The target was the bacterial [ribosomal protein bS18]-alanine N-acetyltransferase.

Target sequence: MSLEESLLFREATVADLKSIMNVENAAFTVPWTEAAFRNEFIINQYAYYLLAVHEEQVVGYAGVWLVLDEGHITNIAIHPDYQGNHYGEALLREMIRVAKERGIVRMTLEVRVSNDVAQGLYKKLGFQDGAIRKNYYPDTKEDALVMWVDL

Starting nanobody: QVQLQESGGGLVQAGGSLRLSCAASGNISDIYKMGWYRQAPGKEREFVASIILGVATLYADSVKGRFTISRDNAKNTVYLQMNSLKPEDTAVYYCAVTKMGSGPRGTPHVYWGQGTQVTVSS

Structure prediction before any mutation:
């Protein structure tokens, strides 16, 4: 059984905050706060979060805002100890599948113009280059590439 | 606050054409998407067409080849040209505008027009 075949997916709820924070803190040097994620689960009516689970351990998450007919991906993160196993691709494919079931016809995202790895993954999944949002990332003032895909 | 003014609905014979307009005013900076949705009696509101940030137009399969969305950026107005109309196109048509918040994870906000009736008689 490949690692990819043993990966399971489920919707996240506020009960999963600790697991999400474990992934977030491990994956990012400037992680989103627990309070920010709590606001996503409790207040943001558009938010939908998906967990990737390997052997009962949360190894990744993906977030999306489902707004009318469109999904806007907020983040995809895989715990560093599990990277290189195609889990990011698997999680994104599952997010797209779930979005389709919910009537979503287009997905969009922002990605750093310097992040060739993430852009490559999104292009593999059919995302196309779109607009540039100047000075989008407050830490570096780096531009964002907006990418999109029709479903 | 964004205000949307719709116009162009009405009664038309099958095979005919109508052109809907939706003018956006108020705080119209940072509009991300403008689009059209429709709702027939007893059915859920459904997507018709949209245009985002100069990237692409998108159409529901049921209207491809018959409807065309376009935008006049100087007037902040979106149009829906509806050709070869069928009785199943009968619905209230709603204009919608989505603004995204500034920077990463800025929360979206959706503004709706009042709707305009389109009736296609057989």
């Amino acid at each position: 059984m490949s690692l990819e075949e043993s990966l399971l997916f489920r919707e996240a709820t506020v009960a999963d905050l600790k697991s999400i924070m474990n992934v977030e803190n491990a994956a990012f040097t400037v992680p989103w706060t627990e309070a920010a994620f709590r606001n996503e689960f409790i207040i943001n009516q558009y938010a939908y979060y998906l967990l990737a689970v390997h052997e009962e351990q949360v190894v990744g998450y993906a977030g999306v805002w489902l707004v009318l007919d469109e999904g806007h991906i907020t983040n995809i993160a895989i715990h560093p100890d599990y990277q290189g196993n195609h889990y990011g691709e698997a999680l994104l494919r599952e997010m797209i599948r779930v979005a389709k079931e919910r009537g979503i016809v287009r997905m969009t995202l922002e990605v750093r113009v310097s992040n060739d790895v993430a852009q490559g993954l999104y292009k593999k999944l059919g995302f196309q280059d779109g607009a540039i949002r100047k000075n989008y990332y407050p830490d570096t003032k780096e531009d964002a590439l907006v990418m999109w895909v029709d479903l | 606050q964004v205000q949307l003014q719709e116009s162009g609905g009405g009664l038309v014979q099958a095979g005919g054409s109508l052109r809907l307009s939706c003018a956006a005013s108020g705080n119209i900076s940072d509009i991300y998407k403008m689009g059209w949705y429709r709702q027939a009696p007893g059915k859920e509101r459904e997507f018709v067409a949209s245009i985002i940030l100069g990237v692409a137009t998108l159409y529901a399969d049921s209207v491809k080849g018959r409807f065309t969305i376009s935008r006049d950026n100087a007037k902040n107005t979106v149009y829906l040209q509806m050709n070869s109309l069928k009785p199943e196109d009968t619905a209230v048509y709603y204009c919608a505008v989505t603004k995204m918040g500034s920077g990463p994870r800025g929360t979206p906000h959706v503004y709706w027009g009042q709707g305009t009736q389109v009736t296609v008689s057989s």

All structures and binding outcomes here were predicted by computer, and none was measured.

The first step changed the nanobody's valine 110 to asparagine (numbering runs sequentially along each chain). Val110, in CDR3, rested against the target's Leu68. Predicted binding was reduced, and the starting design remained the template, the best design so far. The variant could not be placed reliably on the target, but a polar amide was probably a poor partner for leucine.

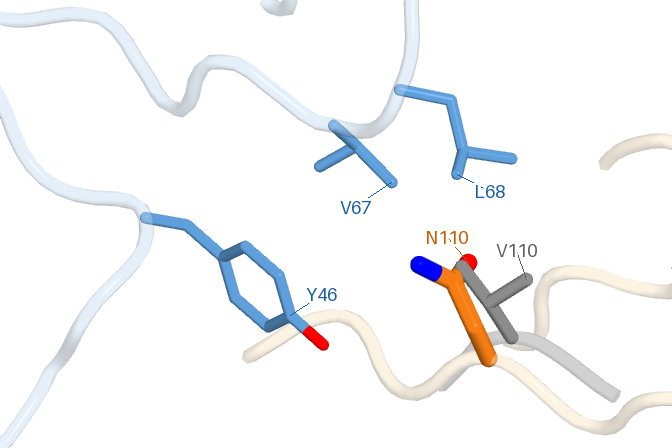
Valine 110 to asparagine, with the old side chain gray, the new one orange, and target Tyr46, Val67 and Leu68 blue. Here and below, any dashes link polar atoms that lie close in one sampled model; the text follows the consensus of the predictions, so the two can differ.

Next came glycine 103 to aspartate in CDR3, where the glycine's backbone hydrogen-bonded to target Tyr136. The variant came out behind in the prediction and was dropped. No dependable complex emerged; the loop may have needed glycine's flexibility, or tolerated a negative charge poorly.

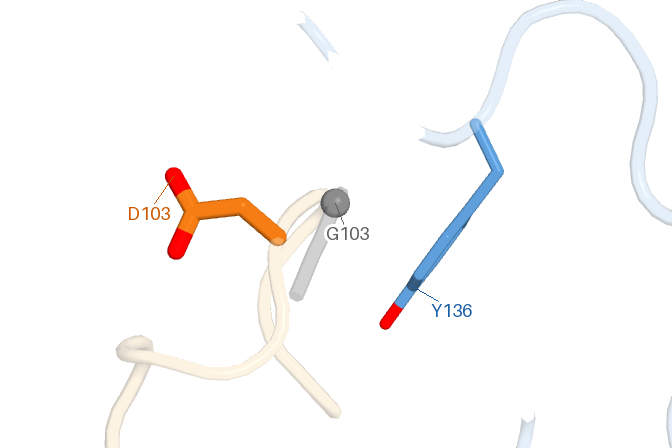
Glycine 103 to aspartate, beside target Tyr136.

The third step changed proline 108 to alanine. This CDR3 proline lay against target Tyr46, Trp65 and Val67. The replacement was predicted to be harmful, so proline stayed. The variant's position was uncertain, but alanine plausibly gave up both the ring's hydrophobic surface and its stiffening of the loop.

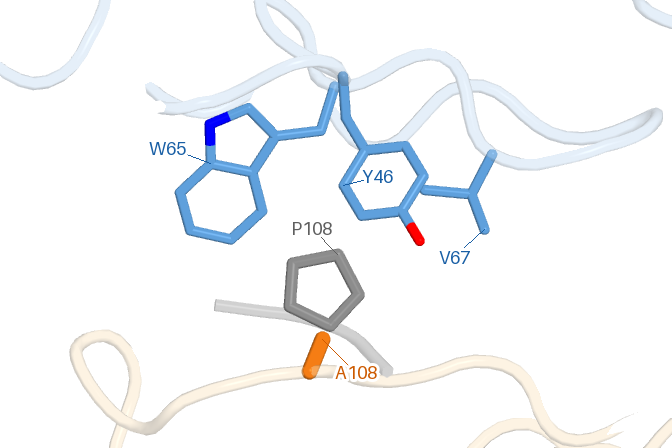
Proline 108 to alanine, overlaid on the template's pose with target Tyr46, Trp65 and Val67.

Two CDR3 replacements followed together, threonine 107 to glutamine and histidine 109 to tyrosine. Thr107 only grazed target Asn44 and Trp65, while His109 had no consistent partner. Predicted binding improved, and this became the template. Gln107 settled against Asn44, whereas Tyr109 still made no lasting contact. Glutamine's longer reach may have helped, although an indirect contribution from tyrosine could not be excluded.

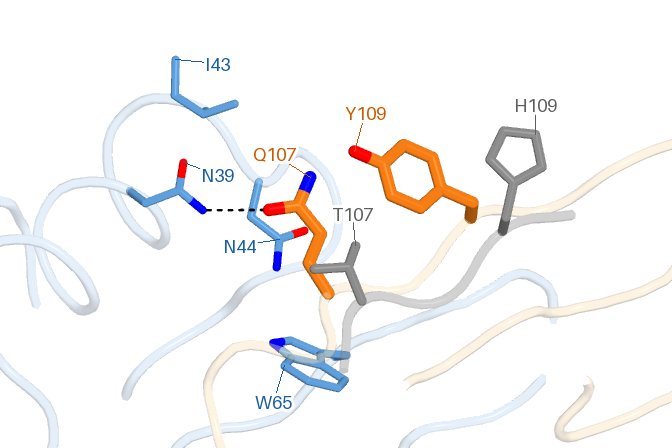
Threonine 107 to glutamine and histidine 109 to tyrosine, with target Asn39, Ile43, Asn44 and Trp65.

The fifth step combined leucine 58 to tyrosine in CDR2 with methionine 100 to valine in CDR3. Leu58 touched target Arg106; Met100 lay against target Trp65 and His72, its backbone hydrogen-bonded to Arg133. Predicted affinity was far lower, and neither replacement was kept. The model found no convincing arrangement. Tyrosine may have been too bulky or valine too short, but their effects could not be separated.

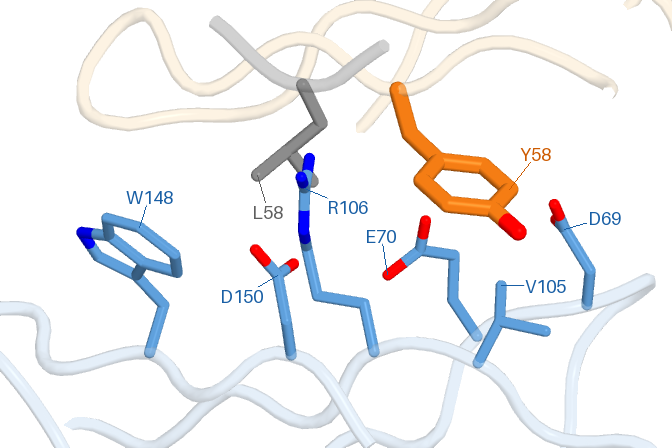
Leucine 58 to tyrosine, near target Asp69, Val105, Arg106 and Trp148.

Serine 102 to proline altered a CDR3 residue that leaned on target Tyr136. Predicted binding was essentially unchanged, and the template stood. Pro102 had no persistent contact with the target, suggesting that the serine's contact had contributed little.

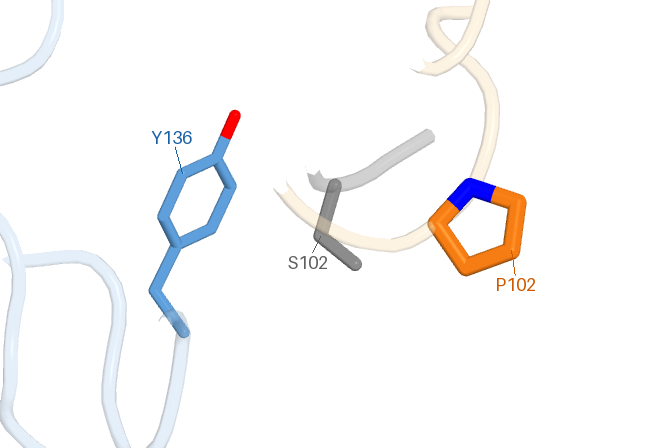
Serine 102 to proline, with target Tyr136.

The seventh step paired tyrosine 32 to histidine in CDR1 with methionine 100 to histidine. Tyr32 hydrogen-bonded to target Thr108, and Met100 still met target Trp65, His72 and Arg133. The pair came out ahead in the prediction and was carried forward.

His32 now lay against target Glu70 and hydrogen-bonded to it and to Arg133. His100 kept the contacts with Trp65 and His72 but lost the backbone bond. The binder's Lys33 gained a hydrogen bond to the backbone of target Val67 while losing its packing against Glu70, and the binder's Leu58 reached target Val105. Histidine can both donate and accept hydrogen bonds, and its flat ring suits aromatic neighbours, so either replacement could have been responsible.

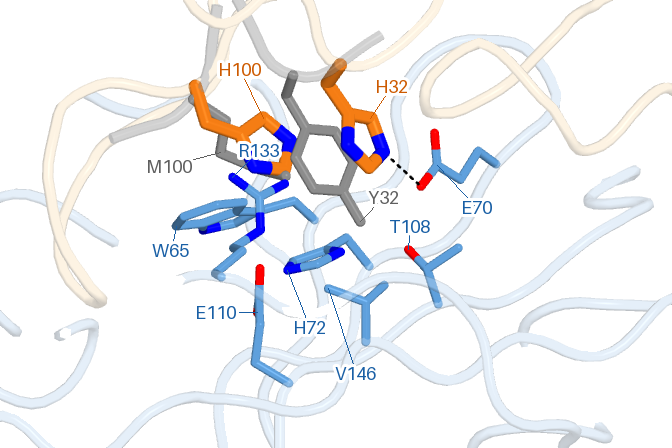
Tyrosine 32 to histidine and methionine 100 to histidine, among target Trp65, Glu70, His72, Thr108 and Arg133.

Alanine 56 to serine followed in CDR2, where the alanine's backbone hydrogen-bonded to target Arg106. Predicted affinity was higher, and serine entered the template. Ser56 kept that bond and added one through its hydroxyl. The binder's Val55 also came against Arg106, while Leu58 lost touch with target Val105. The gain could have come from the new bond or from a small rearrangement of the loop.

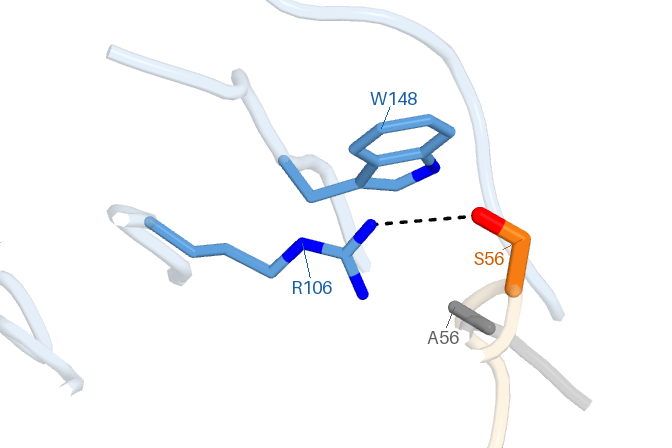
Alanine 56 to serine, beside target Arg106 and Trp148.

The ninth step changed arginine 105 to lysine and valine 110 to tyrosine, both in CDR3. In this template Arg105 rested on target Trp32 and Asn75, and Val110 on target Tyr46. The pair was predicted to be very harmful and was discarded. No trustworthy pose was available to explain why. Lysine preserved the charge, so the loss of arginine's flat guanidinium group, crowding by tyrosine, or both might have been to blame.

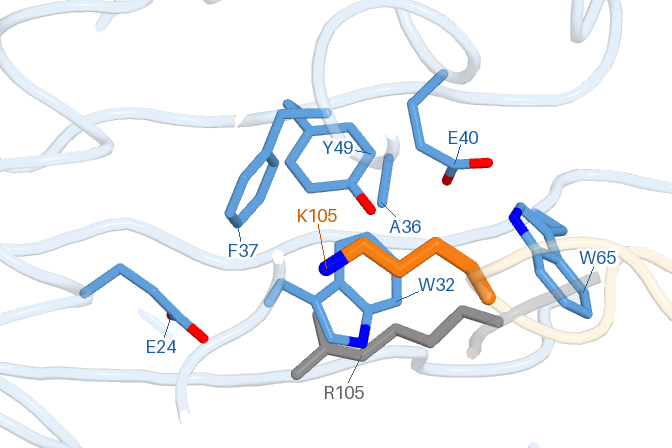
Arginine 105 to lysine, overlaid on the template's pose near target Glu24, Trp32, Glu40 and Trp65.

Leucine 58 to valine shortened a CDR2 side chain that touched target Arg106. This was predicted to be helpful and gave a new template. Val58 held the same contact, and the backbone of the neighbouring Thr57 gained a hydrogen bond to Arg106. The smaller side chain probably let this stretch of the binder sit more snugly.

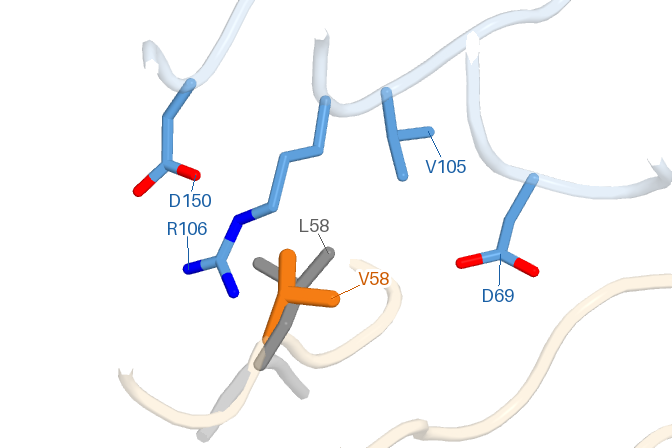
Leucine 58 to valine, with target Asp69, Val105, Arg106 and Asp150.

Then came arginine 105 to glutamate, at a point when the arginine only brushed target Trp32. Predicted binding was sharply reduced, and arginine was retained. Glu105 found no stable partner. Losing so light a contact hardly explained the drop; repulsion from acidic target residues such as Glu24 and Glu40 was a possible cause, since charges interact without touching.

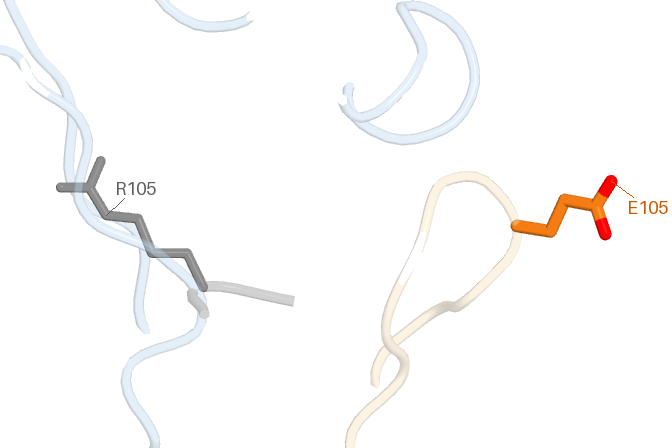
Arginine 105 to glutamate, with the template overlaid on the new pose and no target residue near enough to draw.

The twelfth step changed glycine 54 to tryptophan in CDR2. The glycine shared a backbone-to-backbone hydrogen bond with target Ala131. The replacement was predicted to be harmless but offered no clear gain, so it was not adopted. Trp54 kept the bond and spread over target Ala131, Arg133 and Val146, and the binder's Ser102 met target Tyr136. The extra contacts did not account for the outcome, unless the cost of accommodating a large ring offset them.

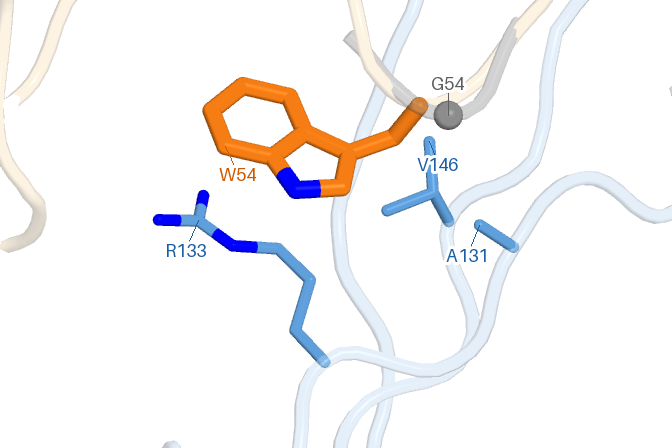
Glycine 54 to tryptophan, with target Ala131, Arg133 and Val146.

Arginine 105 to aspartate again replaced the CDR3 residue that skimmed target Trp32. The variant fell far behind in the prediction and was set aside. Asp105 held no regular contact, although the binder's Ser102 gained one with target Tyr136. Two acids of different length had now behaved alike, strengthening the inference that negative charge was unwelcome here.

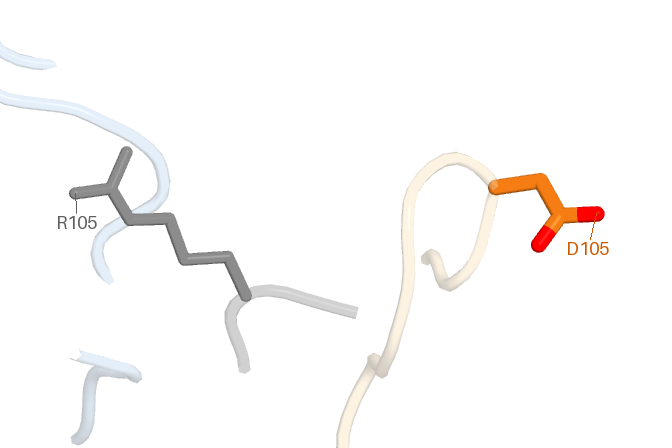
Arginine 105 to aspartate, with the template overlaid on the new pose and no target residue within drawing distance.

The fourteenth step joined lysine 33 to arginine in CDR1 with valine 58 to leucine. Lys33 formed salt bridges with target Asp69 and Glu70 and hydrogen-bonded to the backbone of Val67; Val58 touched target Arg106. Predicted affinity was lower, leaving the template as it was.

Arg33 lay against target Leu68 and Glu70 and kept the Asp69 salt bridge, but lost the other bridge and the Val67 bond. Leu58 touched target Val105 and Arg106, while the binder's Thr57 lost its backbone bond to Arg106. Leucine had already trailed valine in a direct comparison, so arginine's share of the loss was uncertain.

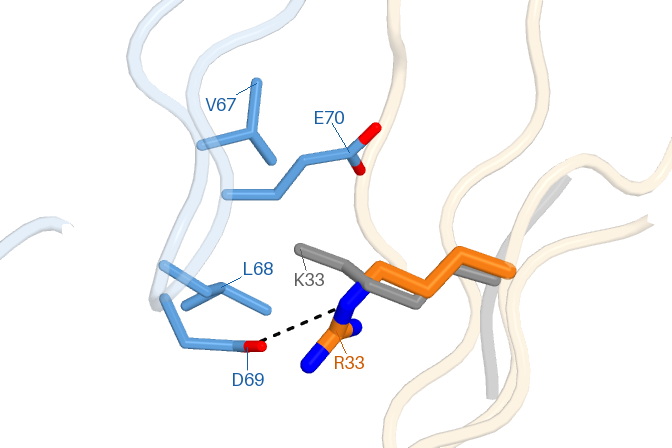
Lysine 33 to arginine, beside target Val67, Leu68, Asp69 and Glu70.

Serine 56 to glycine changed the CDR2 residue that hydrogen-bonded to target Arg106 through both backbone and side chain. Predicted binding improved, and glycine was kept. Gly56 retained the backbone bond, and the binder's Val58 gained contact with target Val105. The hydroxyl was evidently dispensable. With serine ahead of alanine and glycine ahead of serine, the backbone shape each allowed probably mattered more.

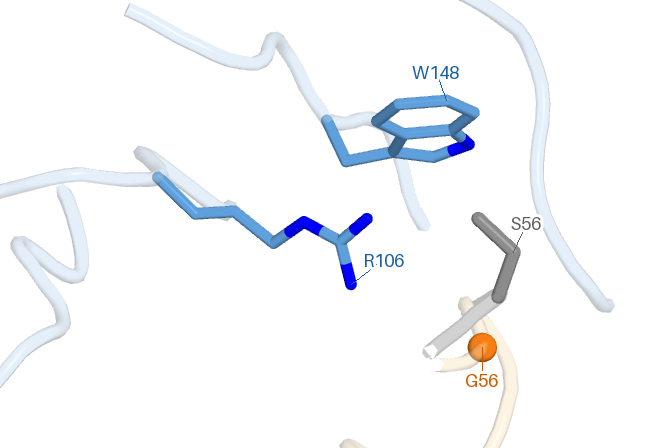
Serine 56 to glycine, beside target Arg106 and Trp148.

That design was the best overall, far ahead of the start in the prediction and with a confidently modelled interface. Its net replacements were tyrosine 32 to histidine, alanine 56 to glycine, leucine 58 to valine, methionine 100 to histidine, threonine 107 to glutamine and histidine 109 to tyrosine.

Final nanobody: QVQLQESGGGLVQAGGSLRLSCAASGNISDIHKMGWYRQAPGKEREFVASIILGVGTVYADSVKGRFTISRDNAKNTVYLQMNSLKPEDTAVYYCAVTKHGSGPRGQPYVYWGQGTQVTVSS

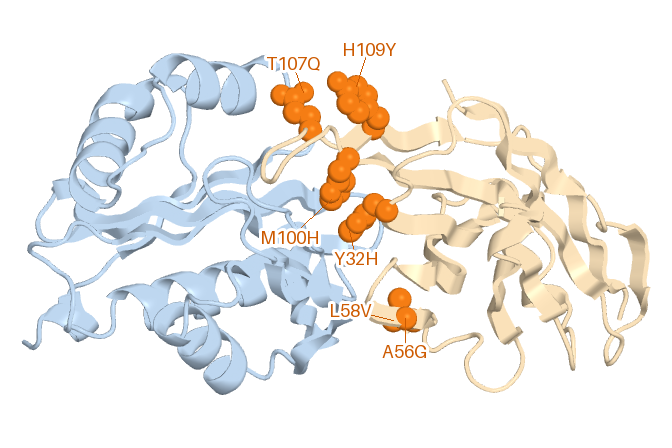
The whole final complex, with the target pale blue, the binder pale orange and side chains that differ from the start as orange spheres.

The predictions favored a binder that met the target's acidic Asp69 and Glu70 with a positive Lys33 and hydrogen bonds from His32, Tyr37 and Ser50. Framework aromatics Tyr37, Phe47 and Trp112 covered the adjoining target surface at Leu68 and Val105. Around target Arg106, the preference was for a compact CDR2, with glycine at 56, valine at 58 and backbone hydrogen bonds from positions 56 and 57.

In CDR3, the predictions favored keeping Gly103, Arg105, Pro108 and Val110, the last two supplying nonpolar contact around target Tyr46. The binder's His100 lay against target Trp65 and His72, Gln107 reached target Asn44, and Pro104, never varied, covered target Tyr136 to Pro138. The two histidines were supported only as a pair, as were Gln107 and Tyr109.

The clearest thing to avoid, by prediction, was an acid at binder position 105, followed by aspartate at 103, alanine at 108 and asparagine at 110. Tyrosine at 58 with valine at 100, and lysine at 105 with tyrosine at 110, were strongly disfavored as pairs. Simply adding contact, as tryptophan did at 54, brought no predicted benefit.